Engineer: The target is a PqqD family protein from Bacteroides, and the site spans parts of its helices, strands and loops. The binder is a 65-residue minibinder.

Target sequence: MKIDFRNIQVKDIEGNNSTVDIAKMLGNAIYQKTADLGELELAQQIYKNGEVELSTNQAERIKEYVRTNFVAVVQIAVNEALSVE

Starting binder: SLSLSEQIERAVSRIRRKAERKGNKAILRKLNLIIAALRPFSDQETGKAIELEILEKIEKELDSQ

Modelled complex:
Amino acid sequence: MKIDFRNIQVKDIEGNNSTVDIAKMLGNAIYQKTADLGELELAQQIYKNGEVELSTNQAERIKEYVRTNFVAVVQIAVNEALSVE
Amino acid sequence: SLSLSEQIERAVSRIRRKAERKGNKAILRKLNLIIAALRPFSDQETGKAIELEILEKIEKELDSQ
Repeated sequence: MKIDFRNIQVKDIEGNNSTVDIAKMLGNAIYQKTADLGELELAQQIYKNGEVELSTNQAERIKEYVRTNFVAVVQIAVNEALSVE
Repeated sequence: SLSLSEQIERAVSRIRRKAERKGNKAILRKLNLIIAALRPFSDQETGKAIELEILEKIEKELDSQ
């Protein structure tokens, strides 16, 4: 699945969308915390490019990093962006 | 020379003032979301540099309107 972390659509309480760029902060957070060399490479791709292709396992790992490092409205936005329709 | 923290504060104040003058509520909401989402994760200089870069992009977007 493809996602661009420079263009995350975050909704406020009234339903208004804002485009939020979390790419560099997310990439940095994964880079500092991961024990997995594959995730280190993914973190660099997110940091540098914002747009990445993710496996299902990578998407689940990213949801966990977002859950533990970002506020709830960003968590909801990323969970929605990574949802399989 | 200004510290990154001082540059961030000046950028936030400048963006907020411009957005208020233009009536651009969307930029104000984005600014508030960015501040809330990024500031708790600012480690030392790396996090501050990232925040400043994002603020500069927001200001460029605002200035193009």

Analyst: All structures and outcomes here are computed from models of the interface rather than measured.

Engineer: The first step is Leu33Trp + Leu38Tyr + Ser42Val in binder helix 2, together with Ile50Met in helix 3. What outcome would you anticipate?

Analyst: The starting design has no reliable placement on the target, so the original contacts are unknown. The prediction is a decline. The variant cannot be placed reliably either, leaving no contacts to explain why.

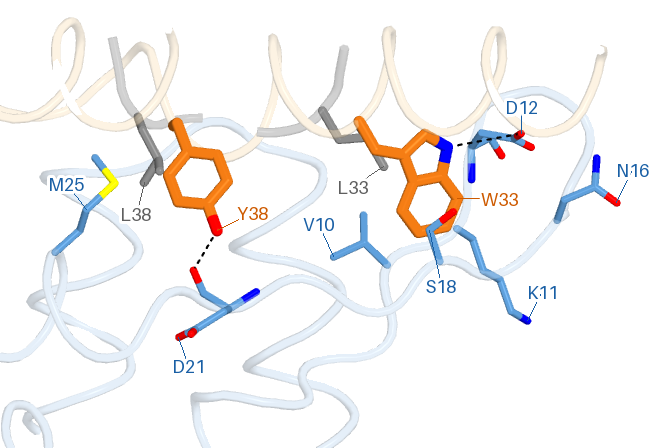
Leu33Trp + Leu38Tyr near target Val10, Asp12 and Met25, with old side chains gray, new ones orange and target residues blue. In every panel, a dashed line is a polar contact in that particular model; only those that persist from model to model count as bonds in the text.

Engineer: Back on the starting design, what would you expect from Asp43Leu, in a binder loop?

Analyst: The aspartate's contacts are likewise unknown. Binding is predicted to weaken. The pose stays uncertain, and so does the cause.

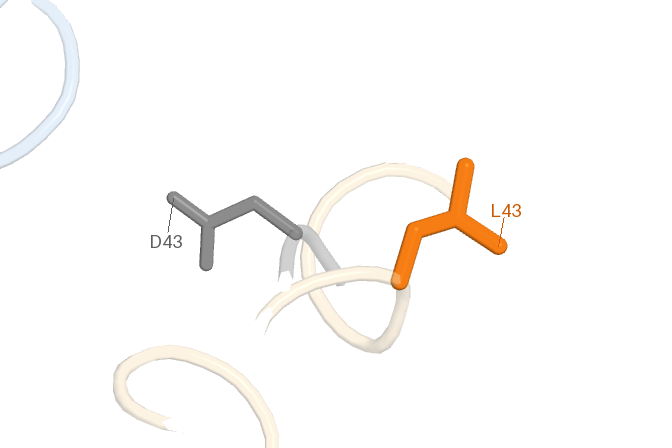
Asp43Leu, with the old binder laid onto the new pose and no target residue close enough to draw.

Engineer: What happens to affinity with Gly47Ser, at a helix 3 position with no known contacts?

Analyst: Predicted affinity rises, making this the best design so far. A credible pose emerges, with Ser47 against target Met25. Serine may steady the helix better than flexible glycine while adding a little contact surface.

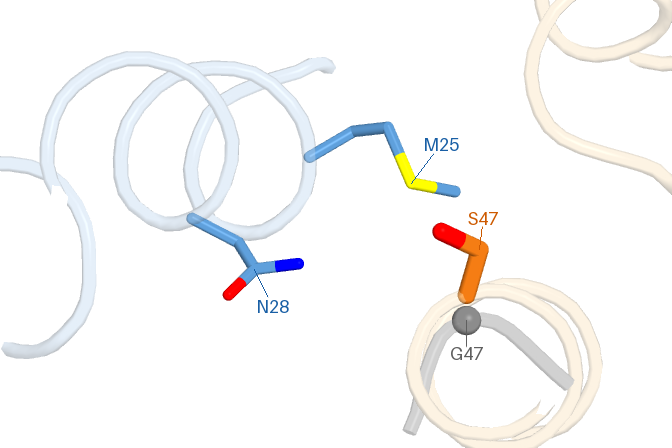
Gly47Ser beside target Met25 and Asn28.

Engineer: Rank Ala37Phe + Thr46Ser + Glu53Arg + Lys57Glu against that design. Which binds more strongly?

Analyst: Binder Ala37 grazes target Phe70, Val71 and Val74, and Thr46 brushes Asn28 and Gln32. Glu53 and Lys57 form salt bridges with target Lys24 and Asp21, respectively. The Ser47 design is predicted to be stronger, and the variant has no dependable pose. Reversing both charges could turn attraction into repulsion, but no single mutation can be blamed.

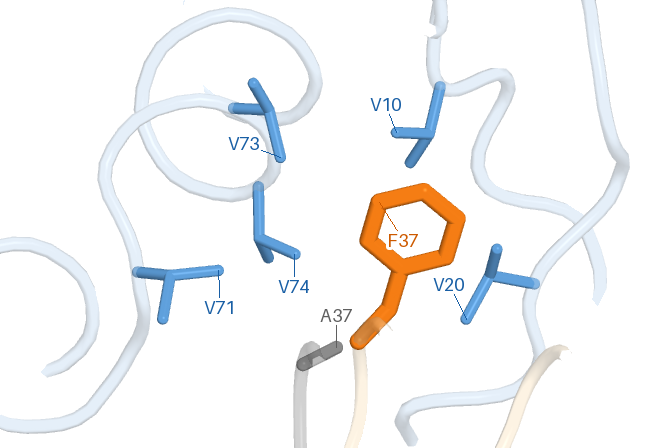
Ala37Phe among target Val10, Val20, Val71, Val73 and Val74.

Engineer: Will Arg29Ser, in helix 2, let the binder engage more strongly?

Analyst: Arg29 rests against target Asn16. No, binding is expected to be weaker. The placement becomes uncertain, suggesting that the long, positive side chain helps position the binder.

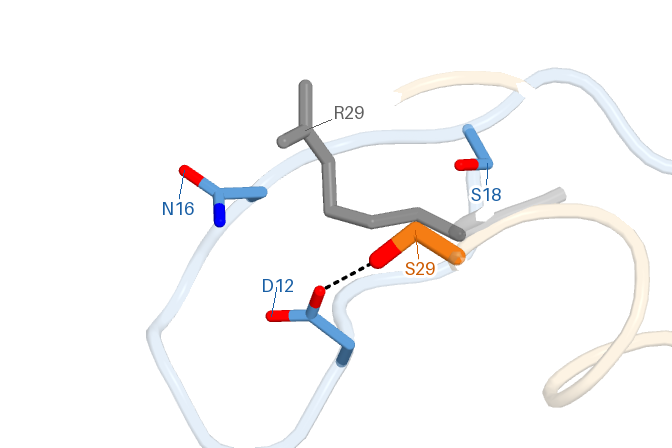
Arg29Ser near target Asp12, Asn16 and Ser18.

Engineer: What would you anticipate from Ala37Ile, where alanine only skims target Phe70, Val71 and Val74?

Analyst: A large predicted improvement, so it joins Ser47. Ile37 nestles against target Val20 and Val74, and binder Lys30 gains a hydrogen bond to the backbone of target Thr19. Isoleucine probably fills a hydrophobic hollow that alanine leaves mostly empty.

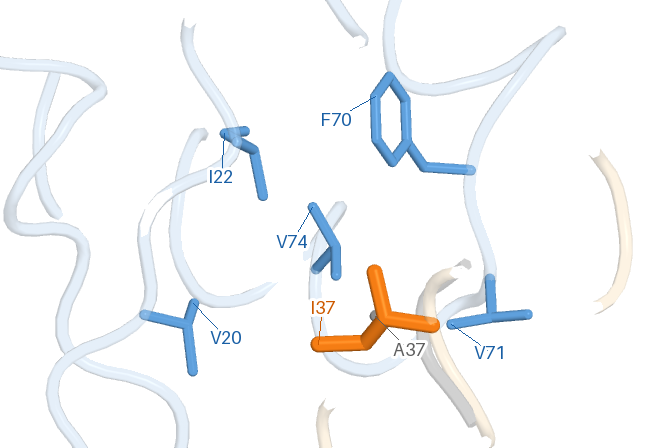
Ala37Ile among target Val20, Ile22, Phe70, Val71 and Val74.

Engineer: A helical turn away, binder Leu33 contacts target Val10. What should Leu33Trp alone do to binding?

Analyst: Probably weaken it, according to the prediction. Tryptophan reaches target Val10, Asp12 and Val73, but binder Ile50 loses target Asn28, and Lys57 sits near the similarly charged target Arg6. The bulky ring may shift the binder at the expense of contacts elsewhere.

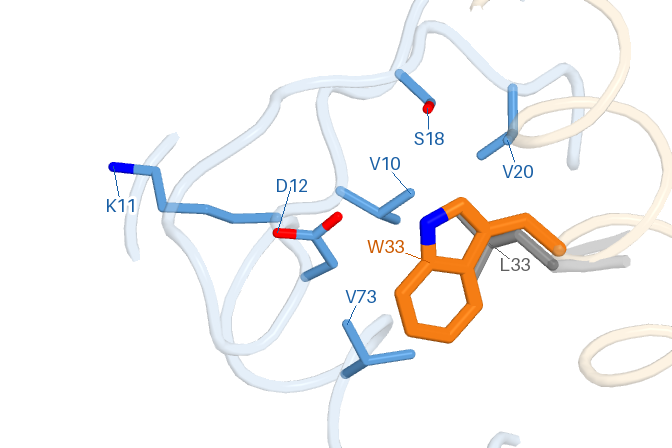
Leu33Trp near target Val10, Asp12, Val20 and Val73.

Engineer: What happens when Arg29Asp replaces the arginine lying against target Asn16?

Analyst: Computed affinity falls sharply. Asp29 puts a negative charge close to target Asp12. Since serine also does worse here, losing arginine probably costs something already, and repulsion may add to it.

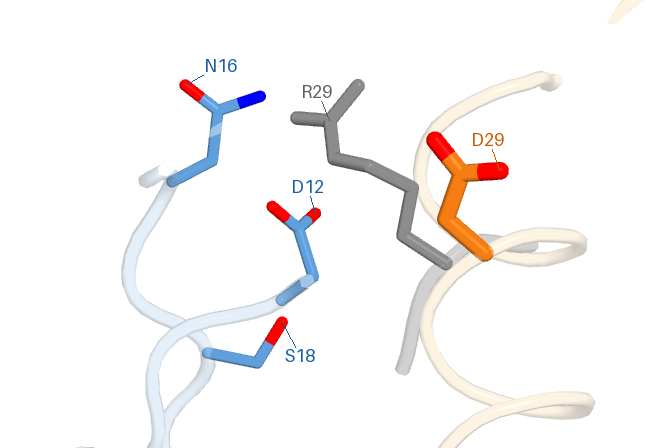
Arg29Asp near target Asp12, Asn16 and Ser18.

Engineer: Which binds more strongly, Leu33Ser or the best design so far, with its leucine on target Val10?

Analyst: The leucine design, by a wide predicted margin. With serine, the binder has no trustworthy pose. A small polar group probably gives up hydrophobic packing, while tryptophan seems too large, so leucine looks well sized.

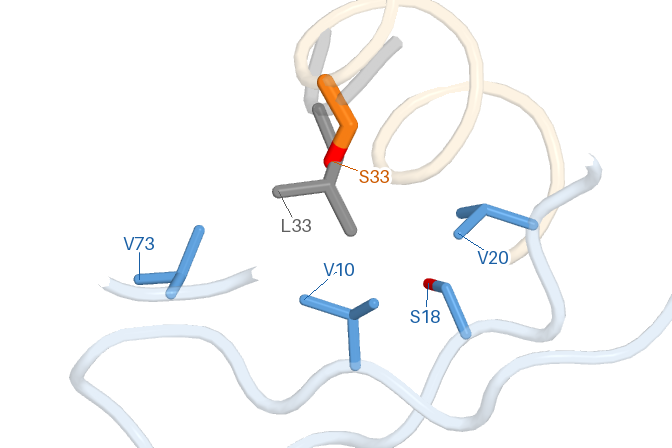
Leu33Ser laid onto the earlier design's pose, near target Val10, Ser18, Val20 and Val73.

Engineer: Binder Leu38, in helix 2, only just reaches target Met25. Will Leu38Phe strengthen binding?

Analyst: Yes, in the prediction, and it is carried forward. Phe38 presses against Met25, plausibly because aromatic rings pair well with methionine's flexible, sulfur-containing side chain. Binder Ile54 also gains contact with target Asp21, although Ile34 loses target Val20.

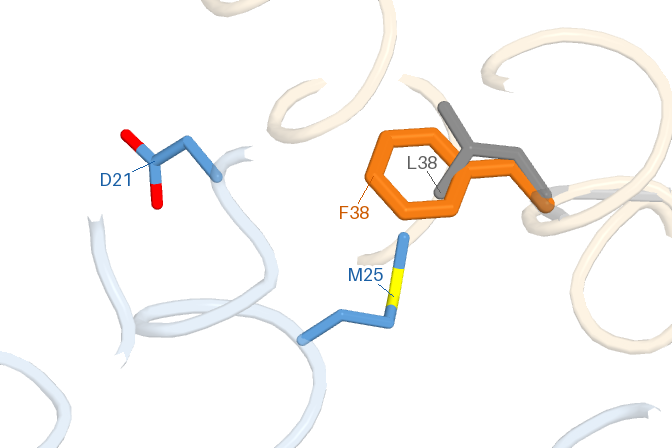
Leu38Phe beside target Asp21 and Met25.

Engineer: What outcome would you anticipate for Ile35Val, in the same helix?

Analyst: Ile35 has no persistent contact with the target. Essentially no change is predicted, so isoleucine stays. Valine makes no lasting contact either, which may be why removing one carbon matters so little.

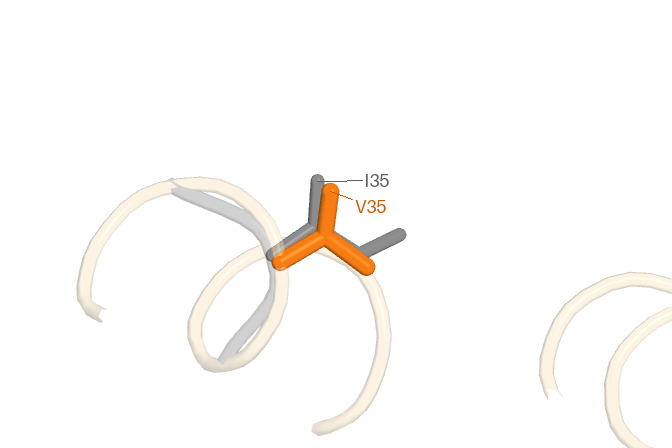
Ile35Val, with no target residue close enough to draw.

Engineer: What would you expect Phe38Tyr + Thr46Ile + Glu51Phe + Ile54Asn to do?

Analyst: Beforehand, Phe38 leans on target Met25. In helix 3, Thr46 grazes target Asn28, Glu51 grazes Met25, and Ile54 contacts Asp21. The set is predicted to strengthen binding, and all four are kept.

Ile46 now sits against Asn28, and Asn54 hydrogen-bonds to the Asp21 backbone. Tyr38 and Phe51 only brush Met25, and Ser47 loses its packing there. Binder Leu33 and Ile34 gain target Val20, while Ile37 gains target Ile22. Helix 2 may be seated more snugly, but the credit belongs to the whole set.

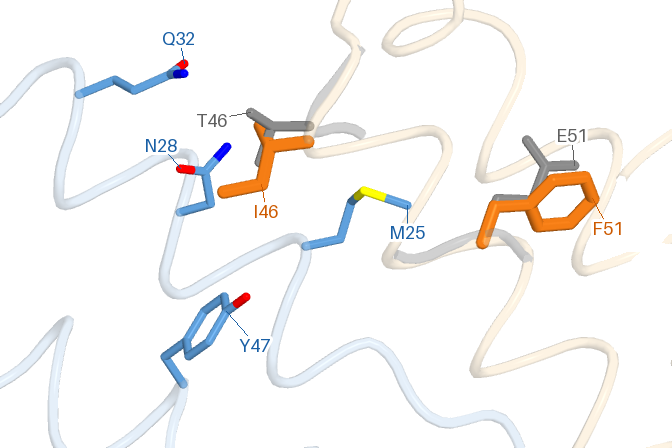
Thr46Ile + Glu51Phe near target Met25, Asn28, Gln32 and Tyr47.

Engineer: Binder Phe41, in helix 2, lies against target Met25, Asn69 and Phe70. What happens with Phe41Tyr?

Analyst: Predicted affinity falls, although the ring keeps those partners. Binder Tyr38 settles onto Met25 and takes over from Asn54 in bonding to the target Asp21 backbone, while Ile37 loses target Ile22. Accommodating the added hydroxyl may disturb the fit nearby.

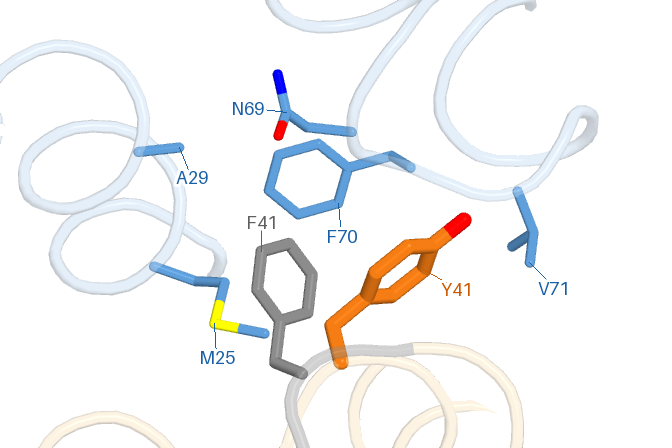
Phe41Tyr among target Met25, Ala29, Asn69, Phe70 and Val71.

Engineer: Rank Phe41Trp against the best design so far, whose phenylalanine has those same contacts.

Analyst: Phenylalanine gives the stronger modelled binding. Tryptophan adds target Ala29, and binder Ser47 regains Met25, but Ile37 again loses Ile22. A larger ring may hold the helix away from its preferred seat, despite reaching further itself.

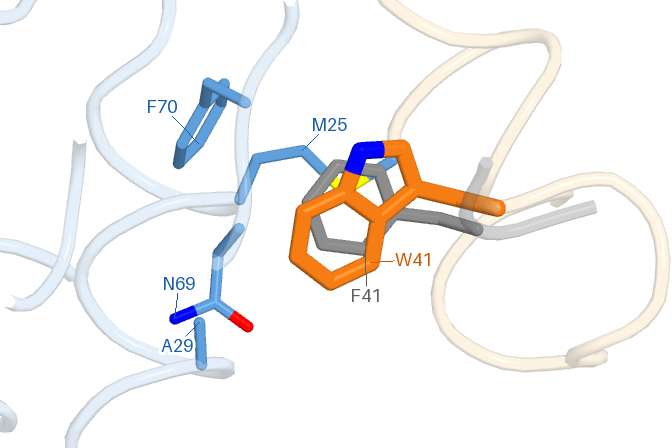
Phe41Trp among target Met25, Ala29, Asn69 and Phe70.

Engineer: Will Arg29Ser + Tyr38Ile + Ile46Thr + Phe51Tyr engage the target more strongly?

Analyst: Arg29 contacts target Asn16, Ile46 contacts Asn28, and both aromatic residues skim Met25. No, predicted binding is much weaker. Ser29 hydrogen-bonds to target Asp12 and Ile38 meets Met25, but Thr46 hardly reaches Asn28 and Tyr51 has no stable partner. Binder Leu33, Ile37 and Asn54 lose their links to target Val20, Ile22 and Asp21, respectively. Arg29Ser may contribute, given its earlier result alone, but this step does not separate the effects.

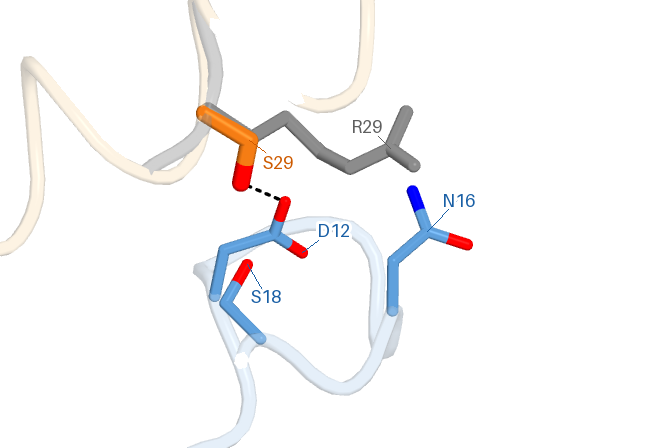
Arg29Ser near target Asp12, Asn16 and Ser18.

Engineer: What would you anticipate from Phe41Ala, replacing the ring that contacts target Met25, Asn69 and Phe70?

Analyst: A predicted decline. Alanine only grazes Met25 and Asn69, and binder Ile37 loses target Ile22 and Phe70. Binder Tyr38 and Ser47 pick up Met25, and Tyr38 replaces Asn54 at the Asp21 backbone, apparently without making up the loss. With smaller and larger replacements both worse, phenylalanine seems to match the space.

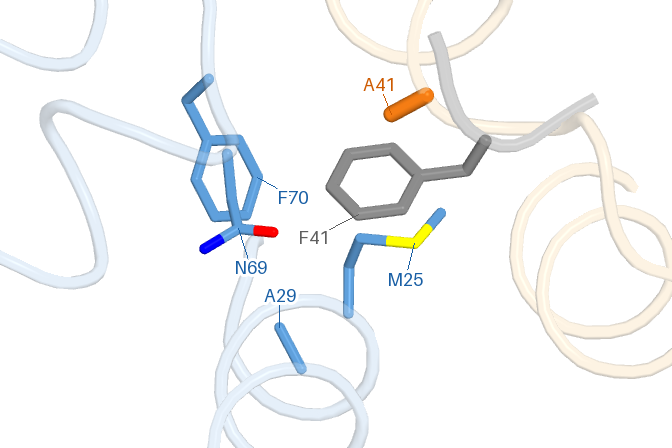
Phe41Ala among target Met25, Ala29, Asn69 and Phe70.

Engineer: Binder Ile50 rests on target Lys24 and Met25. What would you expect Ile50Gly to do?

Analyst: Weaken predicted binding greatly. Glycine scarcely reaches Lys24. Binder Ile34 loses target Val20, Ile37 trades Ile22 for Met25, and Gln44 moves its hydrogen bond from target Gln32 to Asn28. Removing the side chain probably leaves a cavity and may loosen helix 3.

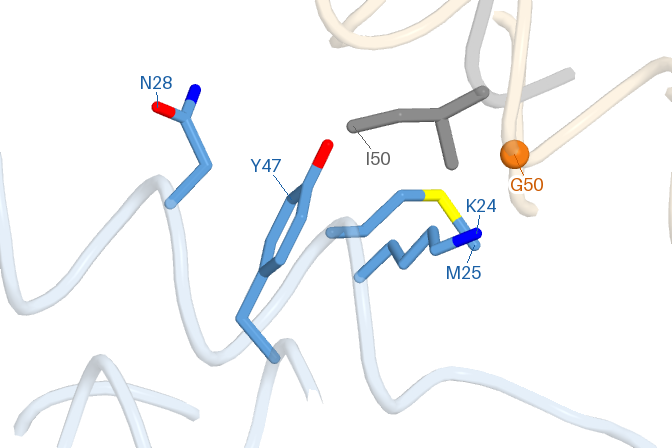
Ile50Gly near target Lys24, Met25, Asn28 and Tyr47.

Engineer: Binder Lys30 hydrogen-bonds to the backbone of target Thr19. What happens with Lys30Leu?

Analyst: Computed affinity holds steady, so lysine stays. Leucine lightly touches target Ser18, Thr19 and Val20, while binder Ile34 loses Val20 and Ile37 loses Ile22. The contacts do not explain why these losses are tolerated.

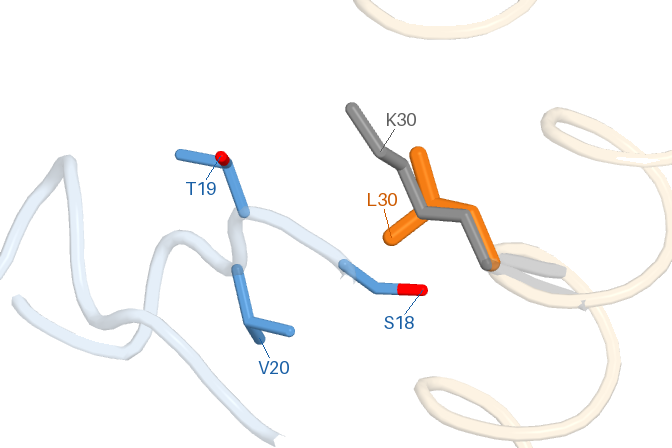
Lys30Leu beside target Ser18, Thr19 and Val20.

Engineer: Which design is best overall?

Analyst: The one carrying Ala37Ile + Leu38Tyr + Thr46Ile + Gly47Ser + Glu51Phe + Ile54Asn. It is predicted to bind far better than the start, with a confidently modelled interface.

Final binder: SLSLSEQIERAVSRIRRKAERKGNKAILRKLNLIIAIYRPFSDQEISKAIFLENLEKIEKELDSQ

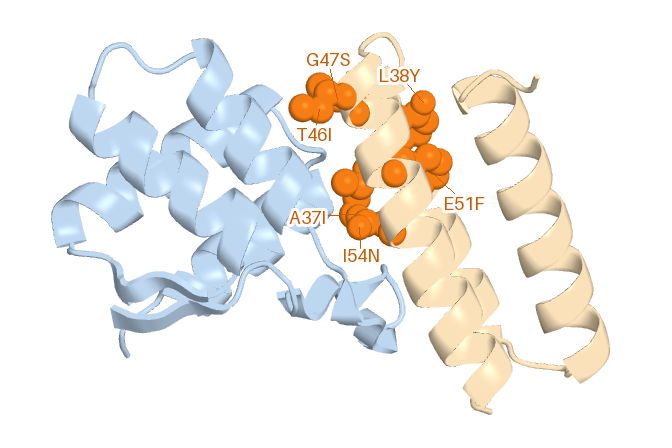
The whole final complex, with the target pale blue, the binder pale orange and side chains that differ from the start as orange spheres.

Engineer: What does this target want from a binder?

Analyst: The predictions favor closely fitted hydrophobic side chains along helix 2: Leu33 on target Val10 and Val20, Ile34 on Val20, Ile37 among Val20, Ile22, Phe70 and Val74, and Phe41 against Met25, Asn69 and Phe70. Position 38 does better with phenylalanine than leucine. On helix 3, they favor Ile50 against target Lys24 and Met25, and serine over glycine at 47. Tyr38, Ile46, Phe51 and Asn54 are supported only as a group.

Around that core, the favored design keeps Arg29 on target Asn16, salt bridges from Glu53 and Lys57 to target Lys24 and Asp21, and hydrogen bonds from Gln44 and Asn54 to target Gln32 and Asp21. The Lys30 hydrogen bond appears dispensable. The predictions argue against a negative charge near target Asp12, against shrinking binder positions 33, 41 or 50 to tiny residues, against enlarging 33 or 41 and, less certainly, against reversing the charges at 53 and 57.